# Reshaping a minibinder against a DUF6318 protein

The target is a DUF6318 domain-containing protein from Micrococcales.

Target sequence: MGAVVAVGSVVAGCTGGGDPGPSPTVEEPVVTSPSETPEPTPTETGPVKPERPAAMERDDAEGAAAAAEYFASLYGYTLTTLDSTEWEALAHDSCGFCSETLEQVNWLRESGGTHAGGELTLEIDDPVKYVRDAQTGIWPLDGVVKQSAFTVVDGTGDEIASEPAGSREVRVEVGRHDGQWVIVELAPIPEG

Starting binder sequence: QKKKEIIVEFDGEKYLISTYYEDIKVKSIVETKDSNGNPIYIAVAYWGDGKIHKIYPLDIVKKV

Backbone model:
Amino acid sequence: MGAVVAVGSVVAGCTGGGDPGPSPTVEEPVVTSPSETPEPTPTETGPVKPERPAAMERDDAEGAAAAAEYFASLYGYTLTTLDSTEWEALAHDSCGFCSETLEQVNWLRESGGTHAGGELTLEIDDPVKYVRDAQTGIWPLDGVVKQSAFTVVDGTGDEIASEPAGSREVRVEVGRHDGQWVIVELAPIPEG
Amino acid sequence: QKKKEIIVEFDGEKYLISTYYEDIKVKSIVETKDSNGNPIYIAVAYWGDGKIHKIYPLDIVKKV
């Protein structure tokens, strides 16, 4: 009477004592190996992948600001290495800045071009003064982004851009979905 | 979110650019090639007064 159907019979360790079907006592699916951390190996010879700051775990204005600053720090890494995984993880579909950066990444991959420099550093002034919009759940944060000098070389080896460092006042709109920060937009603030 | 089509002038010619921003300023337009050798156009552009540089693959670049 205990065909495979008995699998659903209340953890009564049914068929195949070696089979872990009836009751995952250790709840392996939940763990999914949380103690396993695949570490990328080369840390000194290439660009260092930015790490999520501890402050991003906050569910407040300081957490939102930390997420925005972290996202900006991914810009140079993403364009230089073409590893867009973290950028994509934080980018909301509505974010034009985010999407246009991915278009640049795709072009670099397709053409064989390279991007060097252009790192962004964002500083949000006094994060605690910002208040989440009650209608949208979005944090509107104002800050200054600085961009280091950069060059772009196309797939034939021709330099097609060489730009100096600069800075700009920006607004970053940061949302939170299922406990994760997402960047809804990053755009310049009109100068007044 | 929806891209906007804008017309910009560069070096005496007009180009149609699809972008999320209305107030970009184009510094240059460069012809380069994709991986198949087909010509494509890249804009080096600025937000507003030119403090942040972006490079745009143009959806369409042509004299208007």

Every structure and every effect on binding here is a computed estimate, and none has been measured.

## The binder's fourth and fifth strands

Q: P57, in the binder's fifth strand, rests against target E103. What does the swap P57F do?

A: It is predicted to strengthen binding greatly, and this variant becomes the baseline. The binder shifts its pose: F57 meets target F97, binder I55 settles against target V145, Q147 and S167, and binder Q1 and Y21 give up hydrogen bonds. Aromatic packing may help, as may removing a proline from a strand, but neither can be separated from the repositioning.

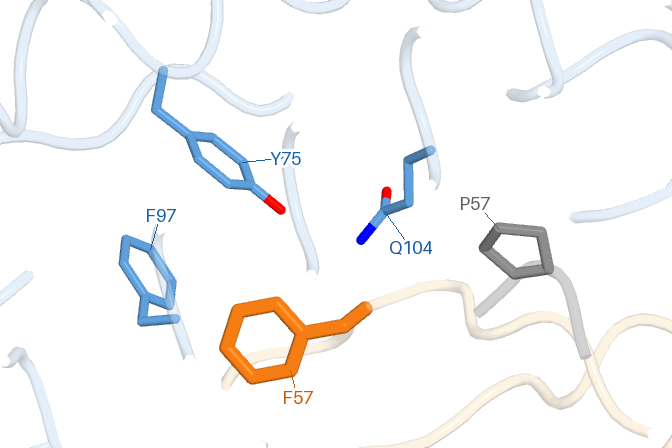
P57F, with the old binder laid onto the new pose, shows the old side chain in gray, the new in orange, and target Y75, F97 and Q104 in blue. The close-ups each come from a single predicted structure, whose polar contacts are dashed; the text counts only contacts that most of the models share.

Q: Binder W47, in the fourth strand, spreads across target F97, L186, A187 and P188. How does W47V compare?

A: The predicted loss is large, so tryptophan stays. Of those partners, valine reaches only P188. This broad, nonpolar patch probably needs a broad side chain to cover it.

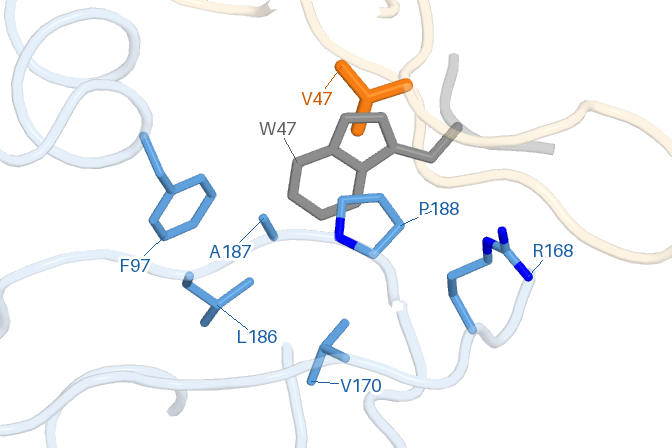
W47V beside target F97, L186, A187 and P188.

Q: In the shifted pose, binder I55 lies among target V145, Q147, G166, S167 and R168. What follows from I55A?

A: Binding is predicted to weaken sharply, and the swap is dropped. Alanine only grazes Q147, S167 and R168, likely leaving empty the space that isoleucine fills. Farther away, binder T19 and Y21 lose their hold on target E100.

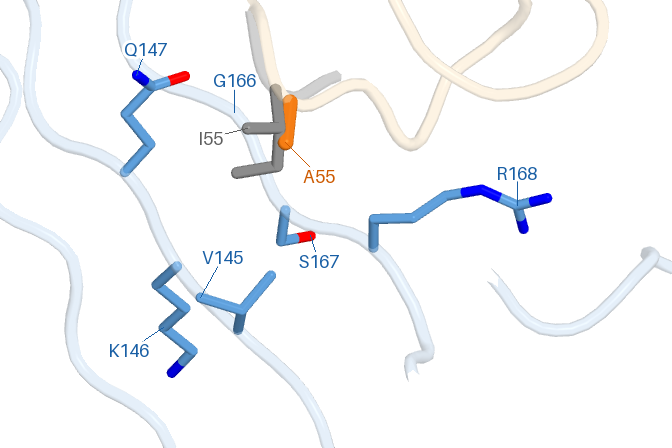
I55A among target V145, Q147, S167 and R168.

## The binder's N-terminus and fifth-strand region

Q: The binder's first residue, Q1, leans on S94 in a target loop. What happens with Q1V?

A: A predicted loss leaves the baseline unchanged. Valine hardly reaches S94, and binder L58 parts from target A161, although binder Y21 gains hydrogen bonds to the target backbone. A flexible, polar side chain may suit this end of the chain better.

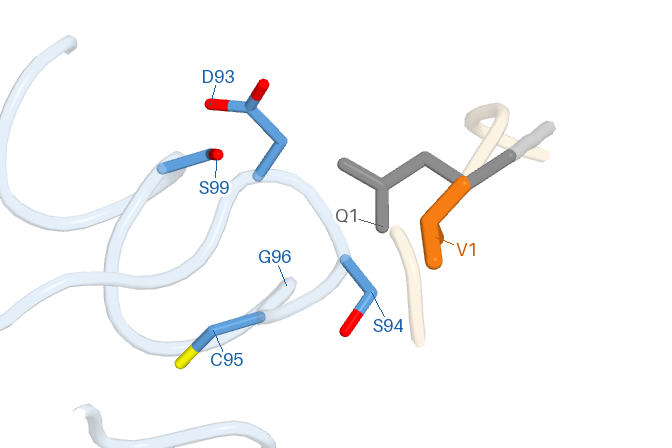
Q1V near target D93, S94 and G96.

Q: Binder L58 contacts target V152 and A161, and its backbone hydrogen-bonds to target Q104. What if it changes along with Q1, the neighbor of target S94, in Q1W/L58A?

A: This pair is predicted to weaken binding greatly and is set aside. W1 moves over to target E185 and A187, while A58 has no lasting contact. Losing leucine's hydrophobic packing is a plausible cause, but the tryptophan may share the blame.

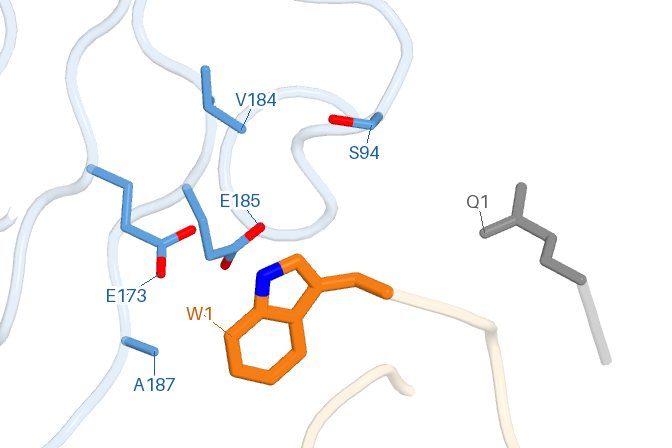
Q1W, with the old binder overlaid on the new pose, near target S94, E185 and A187.

Q: Binder H53, in a loop, brushes target S167 and R168, while binder D59 sits near the similarly charged target E100 and E103. How does H53D/D59L fare?

A: The predicted gain is large, and both swaps join the baseline. The new contacts are faint: D53 with S167 and R168, and L59 with E100. Binder W47 even loses target F97. Charge is the likely explanation, since one acid leaves an acidic neighborhood and another arrives near an arginine, though their shares are unknown.

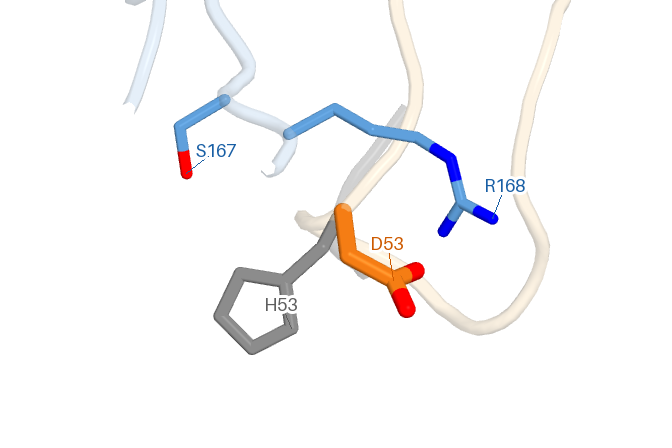
H53D next to target S167 and R168.

Q: Binder I40 touches target W107. Binder Y56 lies against target F150, E163 and P164, with a hydrogen bond from its backbone to Q147. What comes of trimming both, in I40V/Y56A?

A: Predicted binding is essentially unchanged, and the baseline stands. V40 scarcely reaches W107, but A56 keeps the backbone bond and still meets F150 and E163. A backbone bond needs no particular side chain, which may be why the ring is dispensable here.

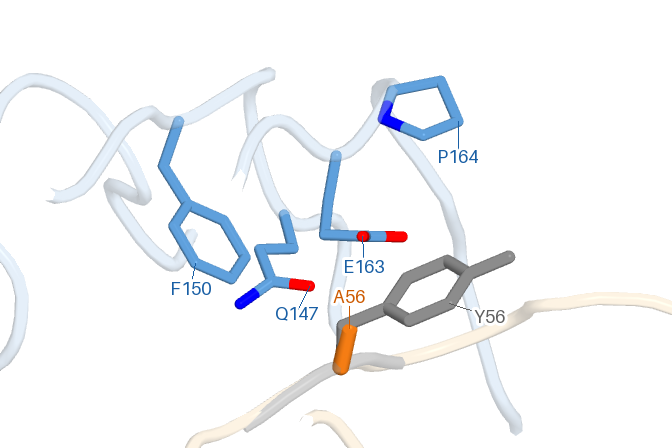
Y56A with target Q147, F150, E163 and P164.

## The target helix around E100

Q: Binder T19 hydrogen-bonds to target E100, and binder I55 nestles among target V145, Q147, S167 and R168. Where does T19N/I55H lead?

A: It leads to a large predicted loss, and neither swap is kept. N19 fails to hold the bond, and binder Y20 and Y21 also lose interactions with E100. H55 leaves the isoleucine's site for target Y75 and L120, perhaps because a polar ring fits that site poorly. Either disruption could account for the result.

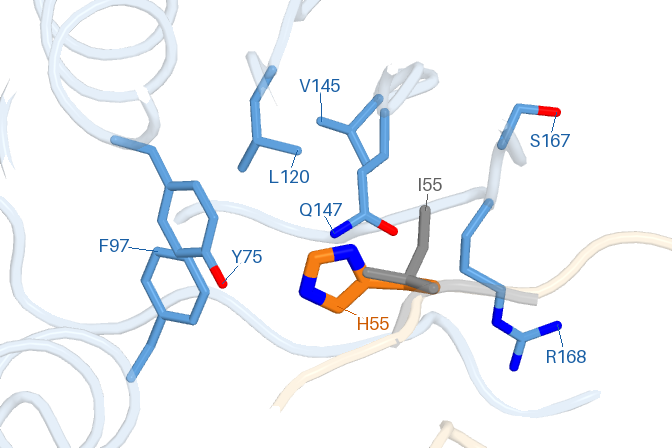
I55H with target Y75, L120, V145, Q147, S167 and R168.

Q: Binder K3 forms a salt bridge with target E103. What is the effect of K3A?

A: It is predicted to weaken binding, so lysine remains. Alanine finds no stable partner, and binder Y20 loses its packing against target S99 and E100. The positive charge probably helps seat the binder along this acidic helix.

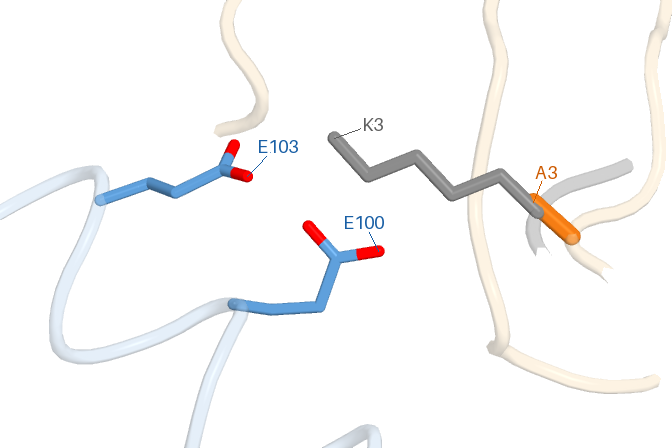
K3A opposite target E100 and E103.

Q: Valine has nearly the shape of threonine, with a methyl in place of the hydroxyl. What does T19V alone do at the binder position that hydrogen-bonds to target E100?

A: A large predicted loss rules it out. V19 only skims E100, binder Y20 loses its backbone bond to that residue, and binder Y21 comes away from target F97 and E100. Since asparagine also misses the bond, the site seems to need a hydrogen-bond donor at just the right reach.

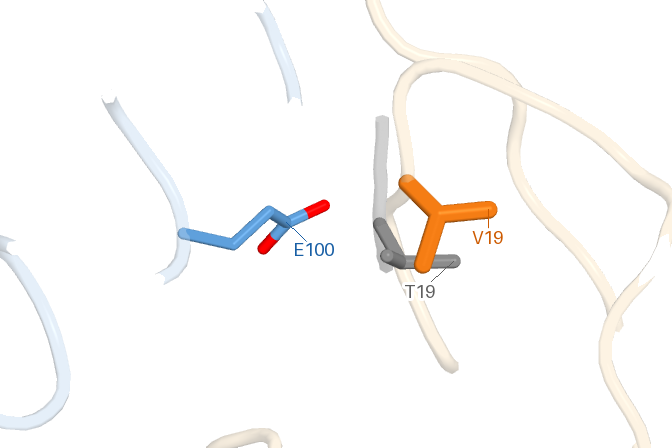
T19V facing target E100.

Q: Binder Y21 rests on target F97 and E100, and binder L59 lightly touches E100. What about Y21N/L59V?

A: Binding is predicted to weaken, and the pair is discarded. N21 hydrogen-bonds to the backbone of F97, and both new residues pack against E100, so the contacts offer no simple explanation. The new bond may not repay the lost aromatic packing, though valine could also be responsible.

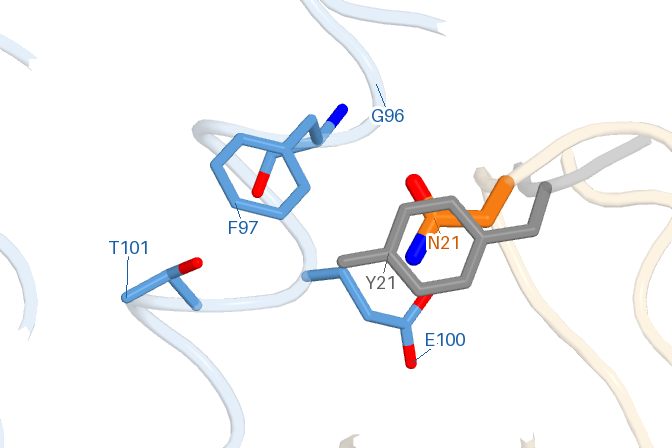
Y21N alongside target G96, F97, E100 and T101.

## The target surface around W107, I160 and E163

Q: In the binder's fourth strand, I42 contacts target W107 and I160, and V44 contacts target E163. What if they trade side chains, in I42V/V44I?

A: The prediction is a draw, so the baseline holds. V42 recedes from both partners, while I44 keeps E163 and adds target A161. Packing lost at one position may be recovered at the other.

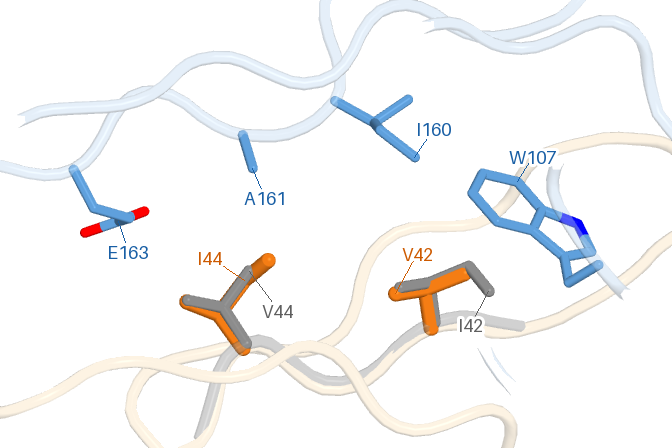
I42V and V44I against target W107, I160, A161 and E163.

Q: Binder T32 touches and hydrogen-bonds to target D154, while binder K54 grazes target Q147, G166 and S167. How does T32G/K54L turn out?

A: The result is a predicted loss, and the variant is left behind. G32 loses the bond, L54 remains peripheral, and binder I52 loses a backbone bond with target S167. Binder K33 picks up contacts with target D154, G155 and T156, apparently without making up the difference. Glycine may also loosen its strand, but neither swap is tested alone.

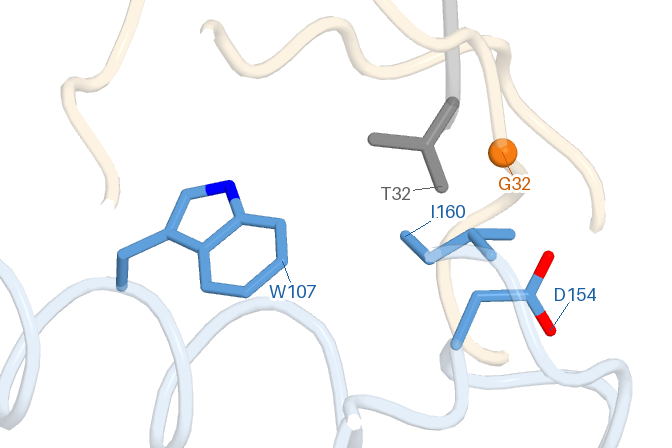
T32G near target W107, D154 and I160.

Q: Binder S35, in a loop, hydrogen-bonds to the backbone of target E110, and binder K54 still skirts target Q147, G166 and S167. What does S35T/K54R bring?

A: There is no appreciable predicted change, and neither swap is adopted. T35 trades the bond for contact with target S111, and R54 stays as loosely engaged as lysine. Both swaps preserve chemical character, which may explain the tolerance.

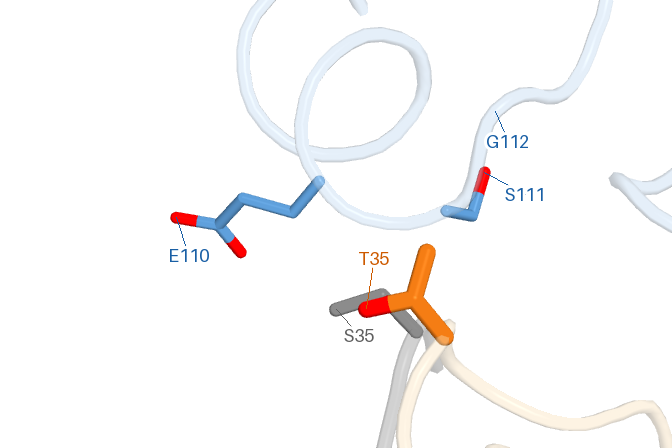
S35T beside target E110, S111 and G112.

Q: Binder Y56 still contacts target F150, E163 and P164, with its backbone bonded to Q147. What does a different ring do, in Y56H?

A: Predicted binding stays about level, and tyrosine is retained. Like alanine earlier, histidine keeps the backbone bond, F150 and E163 while letting go of P164. That contact appears to contribute little.

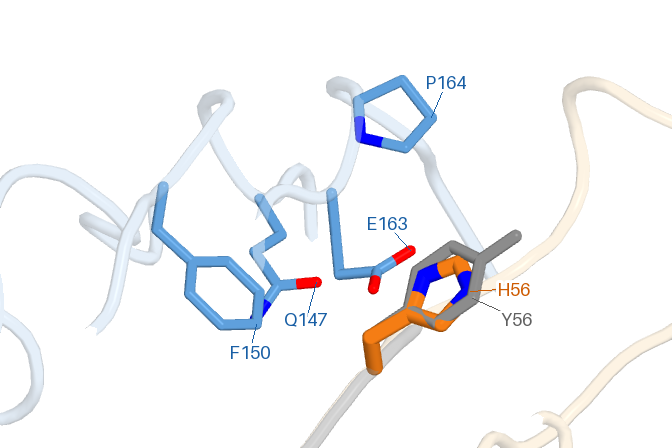
Y56H among target Q147, F150, E163 and P164.

Q: Binder I52 pairs backbone to backbone with target S167, and binder I60 lies against target W107. What happens when both become charged, in I52D/I60R?

A: The pair is predicted to strengthen binding and enters the baseline. D52 preserves the backbone bond, while R60 keeps W107 and adds a salt bridge to target E110. Binder D53 also forms a salt bridge with target R168. Arginine likely suits its site because it offers both a long packing surface and a charge, although the gain belongs to the two swaps together.

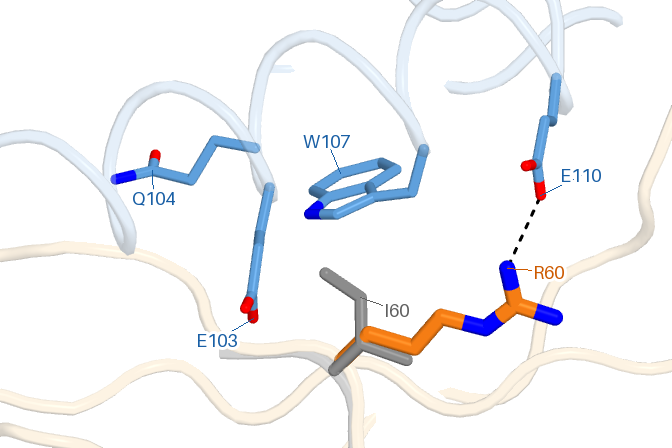
I60R along target E103, Q104, W107 and E110.

Q: Binder K27, in the third strand, lies against target E163 and forms a salt bridge with it. What is the outcome of K27N?

A: Neither a gain nor a loss is predicted, and the baseline keeps lysine. Asparagine has only a glancing contact with E163, so this bridge may be worth little. Alternatively, its loss may be offset, because binder D49 no longer sits close to the like charge of target E191.

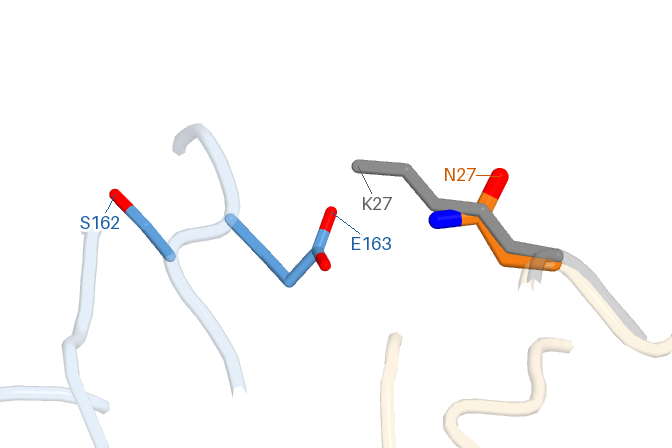
K27N next to target S162 and E163.

Q: Binder Y20 covers target G96, S99 and E100, with a backbone bond to E100, while binder R60 engages target W107 and E110. How does Y20F/R60P compare?

A: It is predicted to weaken binding and is not carried forward. F20 keeps all of tyrosine's contacts, whereas P60 keeps W107 but loses the salt bridge. Suspicion falls on proline, which also fits strands poorly, but this variant does not isolate it.

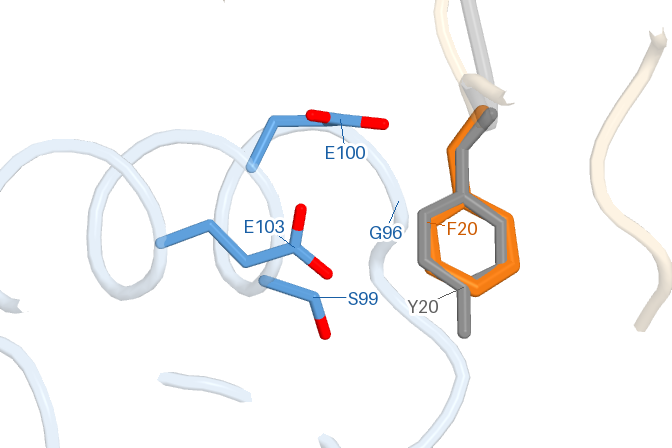
Y20F over target G96, S99, E100 and E103.

## The whole interface

The best design overall carries I52D/H53D/P57F/D59L/I60R, with a large predicted gain over the start and a confidently modelled interface.

Final binder sequence: QKKKEIIVEFDGEKYLISTYYEDIKVKSIVETKDSNGNPIYIAVAYWGDGKDDKIYFLLRVKKV

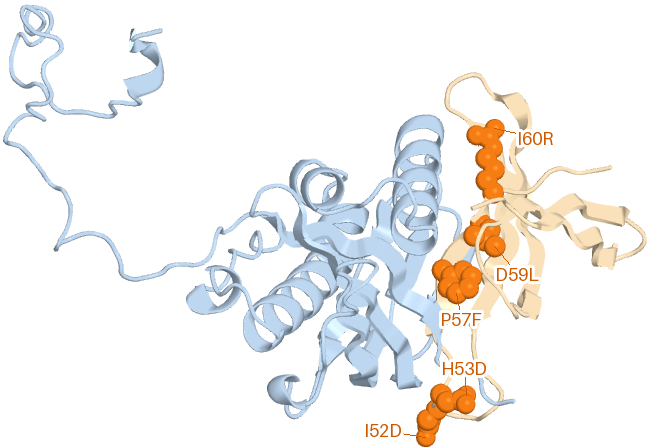
The final complex, with the target in pale blue, the binder in pale orange, and the side chains that differ from the start as orange spheres.

The predictions favor a broad aromatic at binder position 47, over target L186 and P188, and a bulky aliphatic side chain at 55, beside target V145 and Q147. They also favor threonine at 19, with its hydroxyl on target E100. Single swaps at each of these positions bring large predicted losses. Phenylalanine is strongly preferred to proline at 57, perhaps through its effect on the pose, since it is not among the final design's contacts. Glutamine is the best of the residues tried at 1. Paired swaps suggest, less firmly, keeping binder Y21, T32 and L58.

Along the target's acidic helix, the predictions favor complementary charge: binder K3 for target E103 and, on paired evidence, binder R60 for target W107 and E110, with an uncharged leucine at 59. Aspartates at binder 52 and 53, near target S167 and R168, also accompany predicted gains. Binder positions 27 and 56 look more forgiving, as do the conservative swaps tried at 35, 40, 42, 44 and 54.

On these predictions, a design should avoid shrinking the hydrophobic anchors, removing the hydroxyl that meets target E100, and placing acid beside the acidic helix or proline in the binder's fifth strand.